Designing a minibinder against an NAD-dependent DNA ligase adenylation domain-containing protein

Target sequence: MDEKIKELIGRRRRQILVHSIIYYRLNDNLIPDSTWAAWAVELKQLQDQYPEIAKQCCYAEAYKDFDPSTGYNLPLYDEKAISVAHHLINYRDKKGM

Starting binder: SQREQQAQQLLQRLRQKIDALYPDLMALIRVESPSRKALREFLERAEEVYRLVKAAYESVKSPSVRHALKRLLGKLKVWREEAKAAQ

Folding the sequences together gives this model.
């Protein structure tokens, strides 16, 4: 159970951050707004329900006081997340070719 | 509803105004020493759009449109800081 929750929190944190970078910095969007919003609400609920597990997951400091409403206060300049964001955009663009 | 459709149409028009700013932001960021005039003109246009989005956010009742408008306000805040940093 703890490993499933840890995996889900980590995955949602990475997804939310990467897609926030795409939206705010790259002026693009690869997912519906409703999907991002649902992920943000789910992450908030998971972090409230499992606070000790959440401290052990990636990006713990950035998500400590997570506000699920917008995401523009997330670490939008994290180099690893920026690299993933560009990779996802390139993958979509290659598929469109 | 007609009110939801009107809110969605307003959101789309504001998205178009924001999208039109993006090439100008990129031009400021990509040059080593962007002109003070170009920076000032971008910031004035971005501020005008910000006021329109904020007014829409305060008047629209649709929760989904309000959420999207709040995200647009955040995008404009990010872009204002990126433009200023290009100086």
């Amino acid at each position: 159970m703890d490993e499933k929750i840890k995996e889900l929190i980590g995955r949602r944190r990475r997804q939310i951050l990467v897609h926030s970078i795409i939206y705010y910095r790259l002026n693009d969007n690869l997912i519906p707004d409703s999907t991002w919003a649902a992920w943000a609400v789910e992450l908030k609920q998971l972090q409230d329900q499992y606070p000790e597990i959440a401290k052990q997951c990636c990006y713990a400091e950035a998500y400590k006081d997570f506000d699920p409403s917008t995401g523009y206060n997330l670490p939008l300049y994290d180099e690893k997340a920026i690299s993933v964001a560009h990779h996802l955009i390139n993958y979509r663009d290659k598929k469109g070719m | 509803s007609q009110r939801e459709q009107q809110a969605q149409q307003l959101l789309q028009r504001l998205r178009q105004k924001i999208d039109a700013l993006y090439p100008d932001l990129m031009a400021l960021i990509r040059v080593e020493s962007p002109s003070r005039k170009a920076l000032r003109e971008f910031l004035e246009r971005a501020e005008e759009v910000y006021r329109l989005v904020k007014a829409a956010y305060e008047s629209v009742k649709s929760p989904s449109v309000r959420h999207a408008l709040k995200r647009l306000l955040g995008k404009l805040k990010v872009w204002r800081e990126e433009a200023k940093a290009a100086q």

All structures and effects below come from a structural model and remain unverified by experiment.

Step 1. Today's mutations are A68R, K75I and E82F, all in binder helix 3. Predicted call: binding drops sharply. In the starting design, A68 only grazes target Y23 and D33, K75 hydrogen bonds to target N27 and the Y23 backbone, and E82 pairs with target R25 and Y77. The mutant has no reliable placement on the target. Replacing two charged side chains with hydrophobic ones may be the cause, but their effects cannot be separated. The starting design remains the current lead.

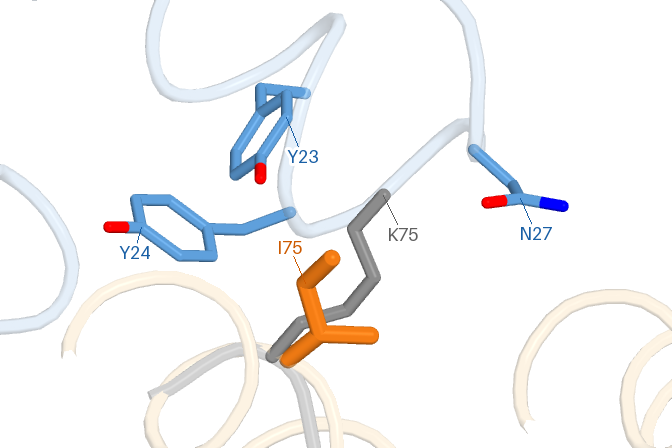
K75I beside target Y23, Y24 and N27, with the old side chain gray, the new one orange and target residues blue. These views use one predicted model apiece and draw its polar contacts as dashes; the text follows the consensus of the predictions, so the two can differ.

Step 2. Our model suggests that W79Y, in helix 3, severely hinders recognition of the target. Tryptophan hydrogen bonds to the backbone of target Y24 and rests against N27. Tyrosine offers a hydrogen bond to N27 instead, and binder K77 loses its bond to target Y72. The indole's shape and NH placement probably suit this spot better than a phenol. W79 stays.

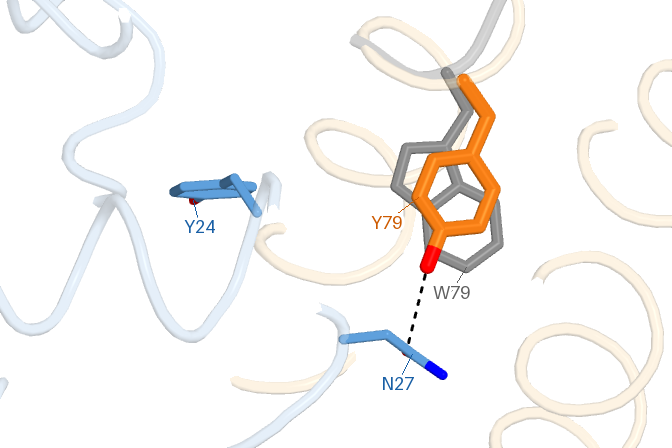
W79Y with target Y24 and N27.

Step 3. Once H67F is made in helix 3, the predicted interaction is strengthened. Histidine touches target S69 and hydrogen bonds to its backbone. Phenylalanine gives up that bond but spreads across target D33, W36, A37 and S69, while binder K70 also settles against S69. Covering the nonpolar surface of W36 and A37 appears to be worth more than the polar contact. This design becomes the current lead.

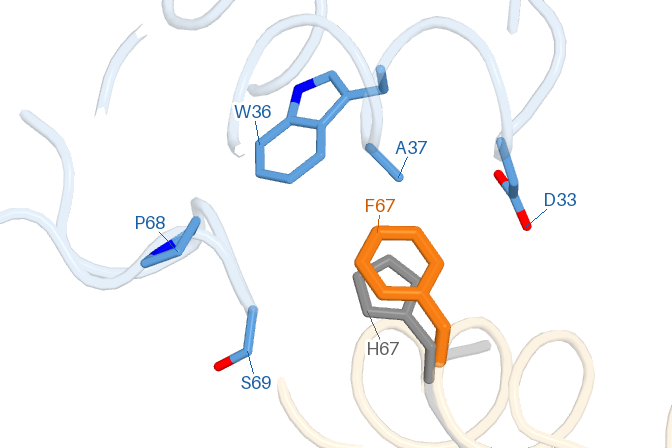
H67F with target D33, W36, A37 and S69.

Step 4. R71E, in helix 3, leaves the binder's modelled hold much looser than the current lead's. Arginine lies against target Y23 and W36 and forms a salt bridge with D33. Glutamate keeps only the Y23 contact, and the bond from binder K77 to target Y72 disappears. A negative charge near D33 likely turns attraction into repulsion. The mutation is dropped.

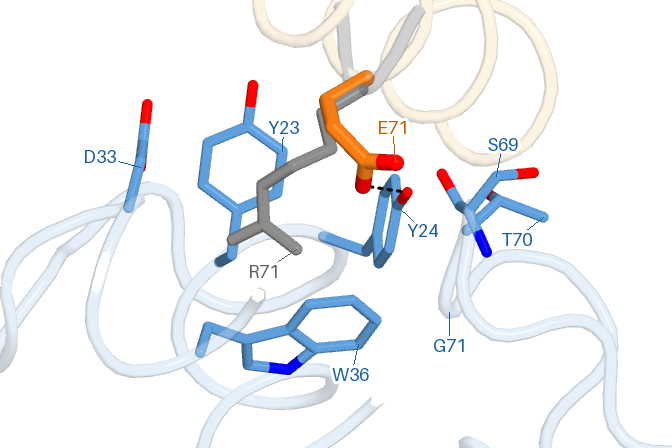
R71E with target Y23, D33, W36 and their neighbors.

Step 5. With R71K, L72G and K77R in helix 3, the hold is expected to loosen. K71 keeps the salt bridge to target D33 and the packing on Y23 but loses W36. G72, like the leucine before it, only brushes target Y23, and R77 reproduces lysine's contacts with target Y72. Either the lost packing or glycine's tendency to destabilize helices could be responsible. None of the three is kept.

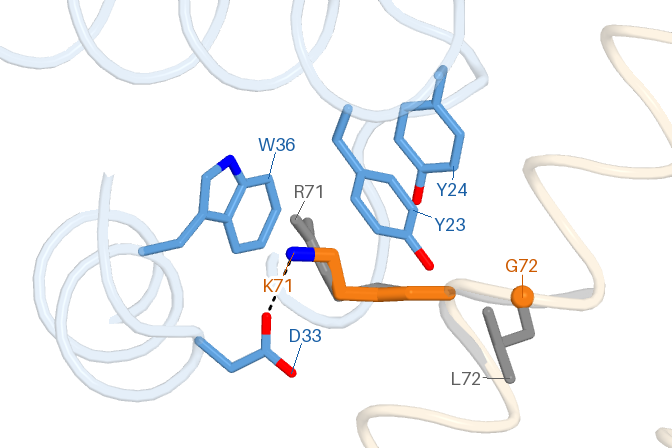
R71K and L72G with target Y23, Y24, D33 and W36.

Step 6. Next comes K75R. Predicted call: binding is greatly reduced. Arginine retains lysine's hydrogen bonds to target N27 and the Y23 backbone, but its packing shifts from Y23 and Y24 to Y23 and N27. In helix 1, binder D19 and Y22 lose their bonds to target N27 and the L26 backbone. The bulkier guanidinium group may disturb this polar network even though the charge is conserved. K75 stays.

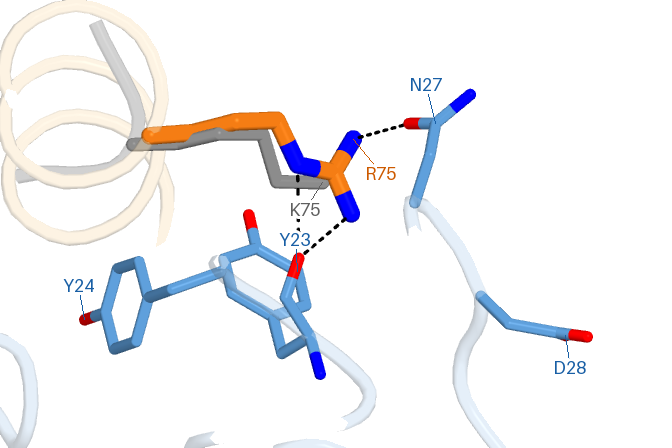
K75R with target Y23, Y24, N27 and D28.

Step 7. The model suggests that R71Y, K75M and E82D together badly hinder recognition. It finds no dependable arrangement for the complex, so the new contacts cannot be read. The mutations remove the positive charges facing target D33 and N27 and shorten the acid that reaches target R25. Any of these could contribute, and the current lead is unchanged.

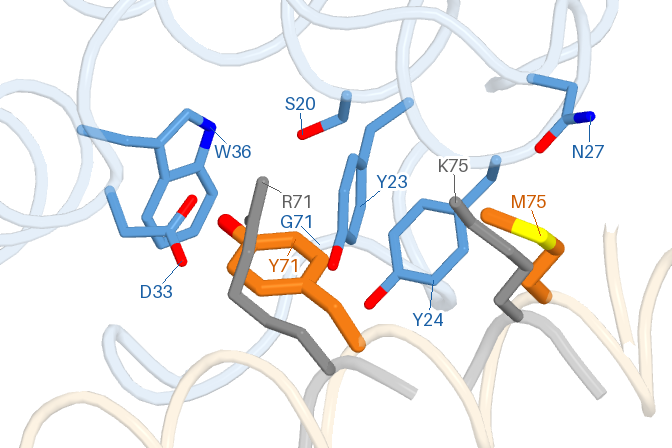
R71Y and K75M with target Y23, Y24, N27, D33 and W36.

Step 8. Once R71I is made, the computed interaction is heavily undermined. Isoleucine touches target Y24 in place of arginine's contacts with Y23, W36 and D33, and binder K75 no longer packs against Y23. Unlike glutamate, isoleucine adds no negative charge, which suggests that losing arginine's reach and charge is costly in itself. R71 stays.

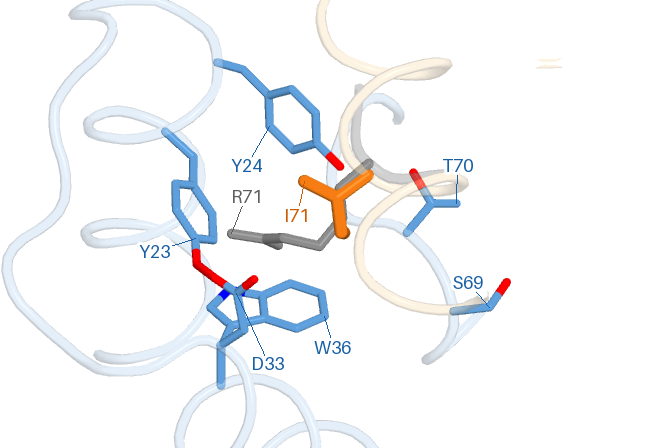
R71I with target Y23, Y24, D33 and W36.

Step 9. K75I, now alone, leaves the predicted hold far looser. Isoleucine still sits against target Y23 and Y24 but cannot make lysine's hydrogen bonds. Binder R15, in helix 1, trades its salt bridge with target D33 for a bond to N27. Nonpolar packing seems insufficient here, and this mutation could account for much of the loss in step 1. It is discarded.

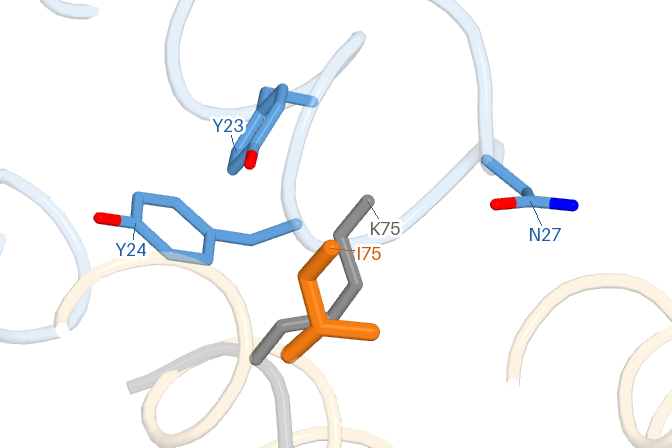
K75I with target Y23, Y24 and N27.

Step 10. With K70R in helix 3, the hold is expected to stay about the same. Both side chains lie against target S69 and hydrogen bond to it, and arginine also touches T70. This loop appears to accept either long, basic residue. The current lead keeps K70.

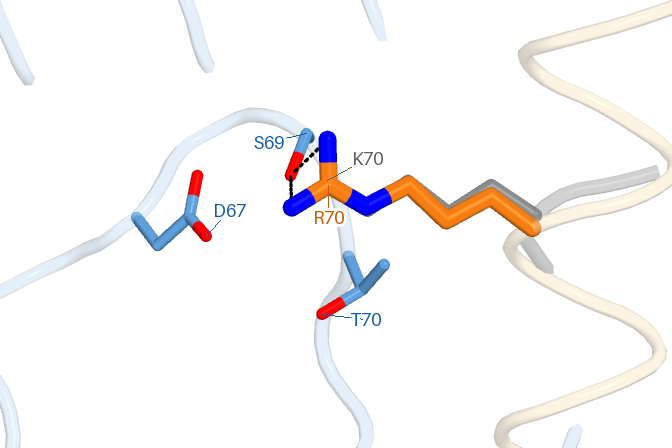
K70R with target D67, S69 and T70.

Step 11. We look at F67W. Predicted call: little change in binding. Tryptophan covers target D33, W36 and A37 as phenylalanine does, and swaps packing on S69 for a bond to its backbone. Binder R71 loses its salt bridge with D33 and its W36 contact but gains target T70, while binder E82 gains packing on target Y77. Gains and losses may cancel, which hints that the salt bridge is only part of R71's value. F67 stays.

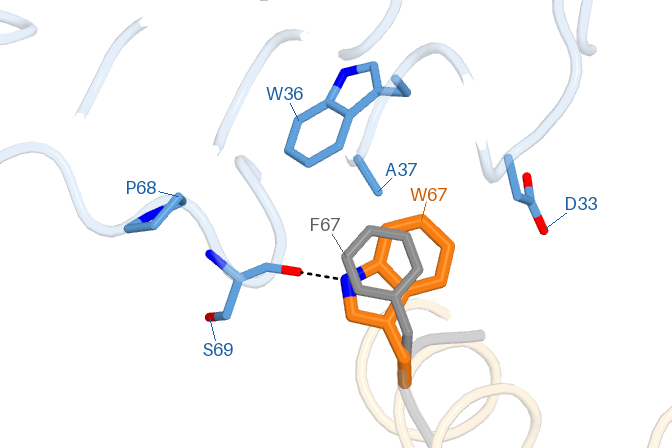
F67W with target D33, W36, A37 and S69.

Step 12. Our model suggests that F67Q hinders recognition. Glutamine bonds to the backbone of target S69, as the original histidine does, but gives up the packing on D33, W36 and A37. Binder R71 picks up target T70, while binder K77 loses its bond to target Y72. This supports the idea that position 67 contributes mainly by covering nonpolar surface. The mutation is dropped.

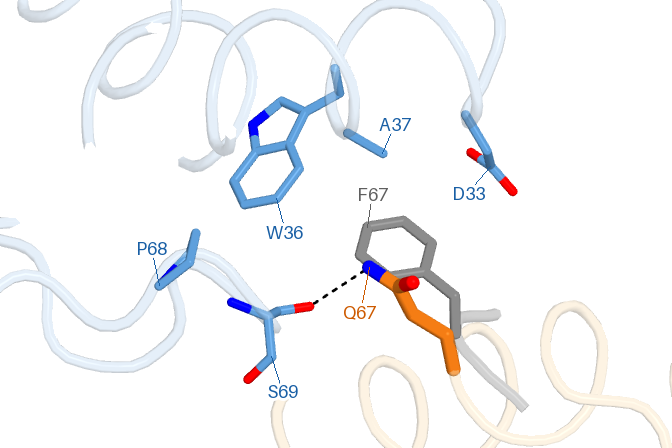
F67Q with target D33, W36, A37 and S69.

Step 13. Once M26Q (helix 1), L39I (helix 2) and A68R are made, the modelled interaction is strengthened. Binder positions 26 and 39 have no lasting target contact before or after. R68 lies against target D33 and forms a salt bridge with it, where alanine hardly reaches. Binder Y22 gains a bond to the backbone of target R25, while F67 loses contact with S69 and R71 with W36. The new charge pair is a plausible contributor, but it is not isolated. All three mutations enter the current lead.

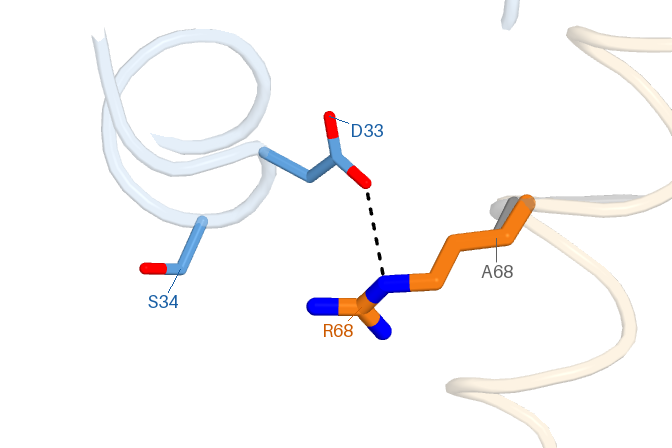
A68R with target D33 and S34.

Step 14. R68I leaves the predicted hold roughly as it is in the current lead. Isoleucine still packs against target D33, without a salt bridge, and binder R71 regains target W36. Charge at position 68 therefore looks optional. The gain in step 13 may reflect a larger side chain here or indirect effects of the other mutations. R68 is retained.

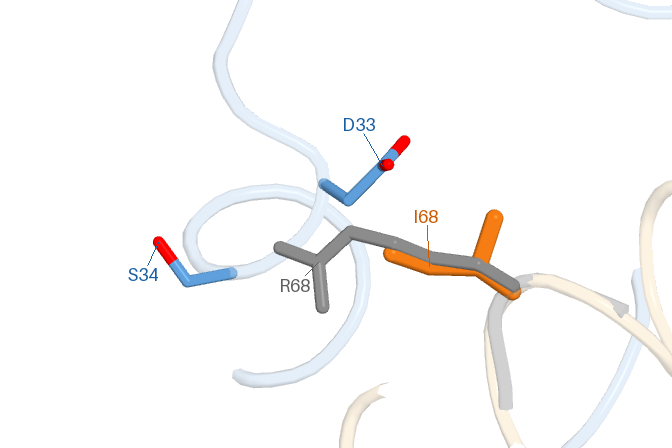
R68I with target D33 and S34.

Step 15. With R71Q, the hold is expected to loosen greatly. Glutamine stays against target Y23 but loses the salt bridge with D33, and binder Y22 loses its bond to the target R25 backbone. Binder K70 gains a salt bridge to target D67, and F67 regains S69, apparently without compensating. Even with R68 beside D33, a neutral polar residue seems unable to replace R71, which stays.

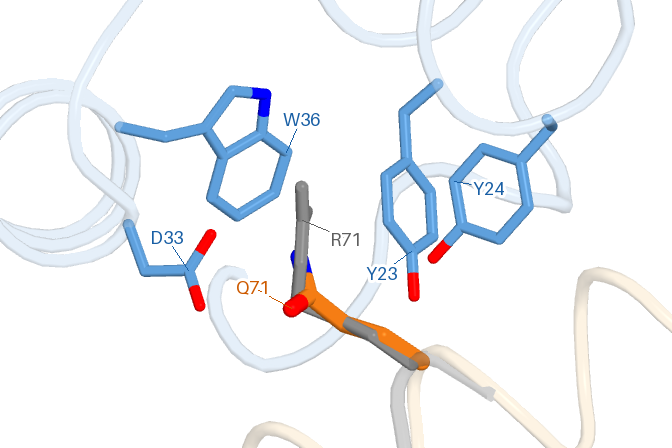
R71Q with target Y23, Y24, D33 and W36.

Step 16. Today we look at R15E and D19W in helix 1, together with F67Y. Predicted call: binding is reduced. E15 loses arginine's salt bridge with target D33, and W19 only skims target N27, to which aspartate hydrogen bonds. Y67 keeps target A37 but exchanges W36 for S69. Each mutation gives something up, so none can be singled out. The current lead stands.

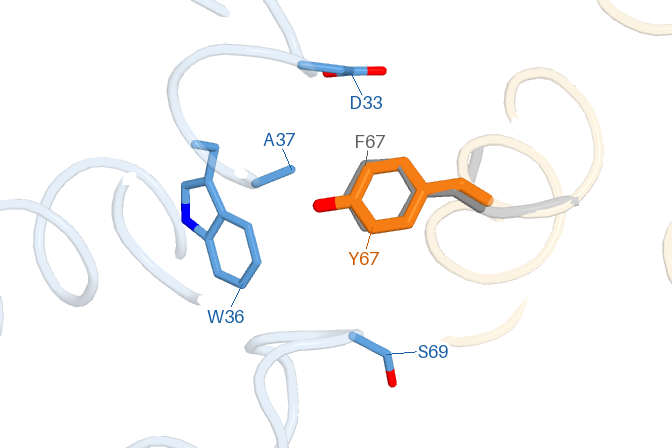
F67Y with target D33, W36, A37 and S69.

Step 17. The model suggests that K75N strongly hinders recognition. Asparagine packs against target Y23 and Y24 and bonds to both backbones, but lacks lysine's bond to N27. Binder R15 picks up N27, while binder Y22 loses the target R25 backbone. Given the arginine and isoleucine results, the site probably depends on lysine's combination of length, slim shape and charge. K75 stays.

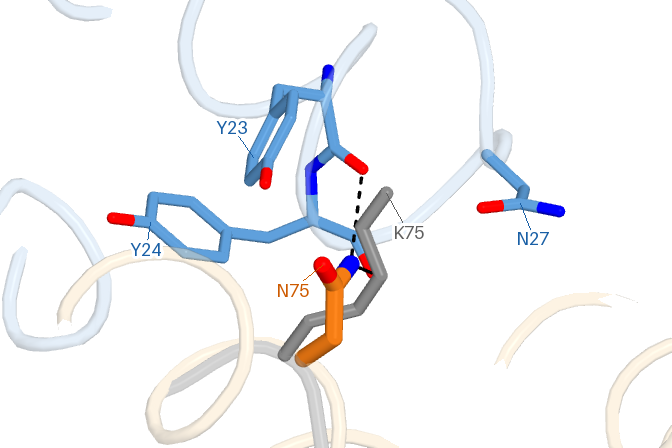
K75N with target Y23, Y24 and N27.

The best design comes from step 13 and carries M26Q, L39I, H67F and A68R. It is predicted to bind far better than the starting design, and its interface is modelled with confidence.

Final binder: SQREQQAQQLLQRLRQKIDALYPDLQALIRVESPSRKAIREFLERAEEVYRLVKAAYESVKSPSVRFRLKRLLGKLKVWREEAKAAQ

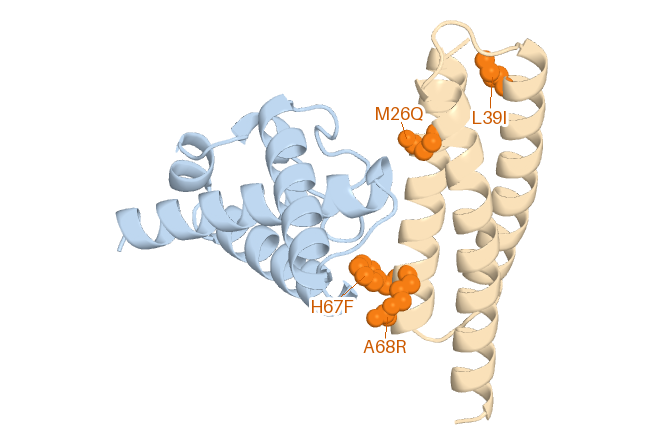
The final complex, with the target pale blue, the binder pale orange and side chains that differ from the start as orange spheres.

The predictions favor an interface carried by binder helix 3: arginine at 71 between target Y23 and D33, lysine at 75 against Y23, Y24 and N27, and tryptophan at 79 beside N27 and the Y24 backbone. Position 67 does best with phenylalanine or tryptophan over target W36 and A37. There is more freedom at 68, where arginine and isoleucine perform alike, and at 70, which takes lysine or arginine.

The favored design also keeps binder R15 on target D33, D19 on N27, Y22 on the R25 and L26 backbone, K77 on Y72, and E82 on R25 and Y77, though none of these is tested alone. The predictions argue against acidic or neutral replacements at 71, glutamine or histidine at 67, and even the conservative-looking swaps K75R and W79Y.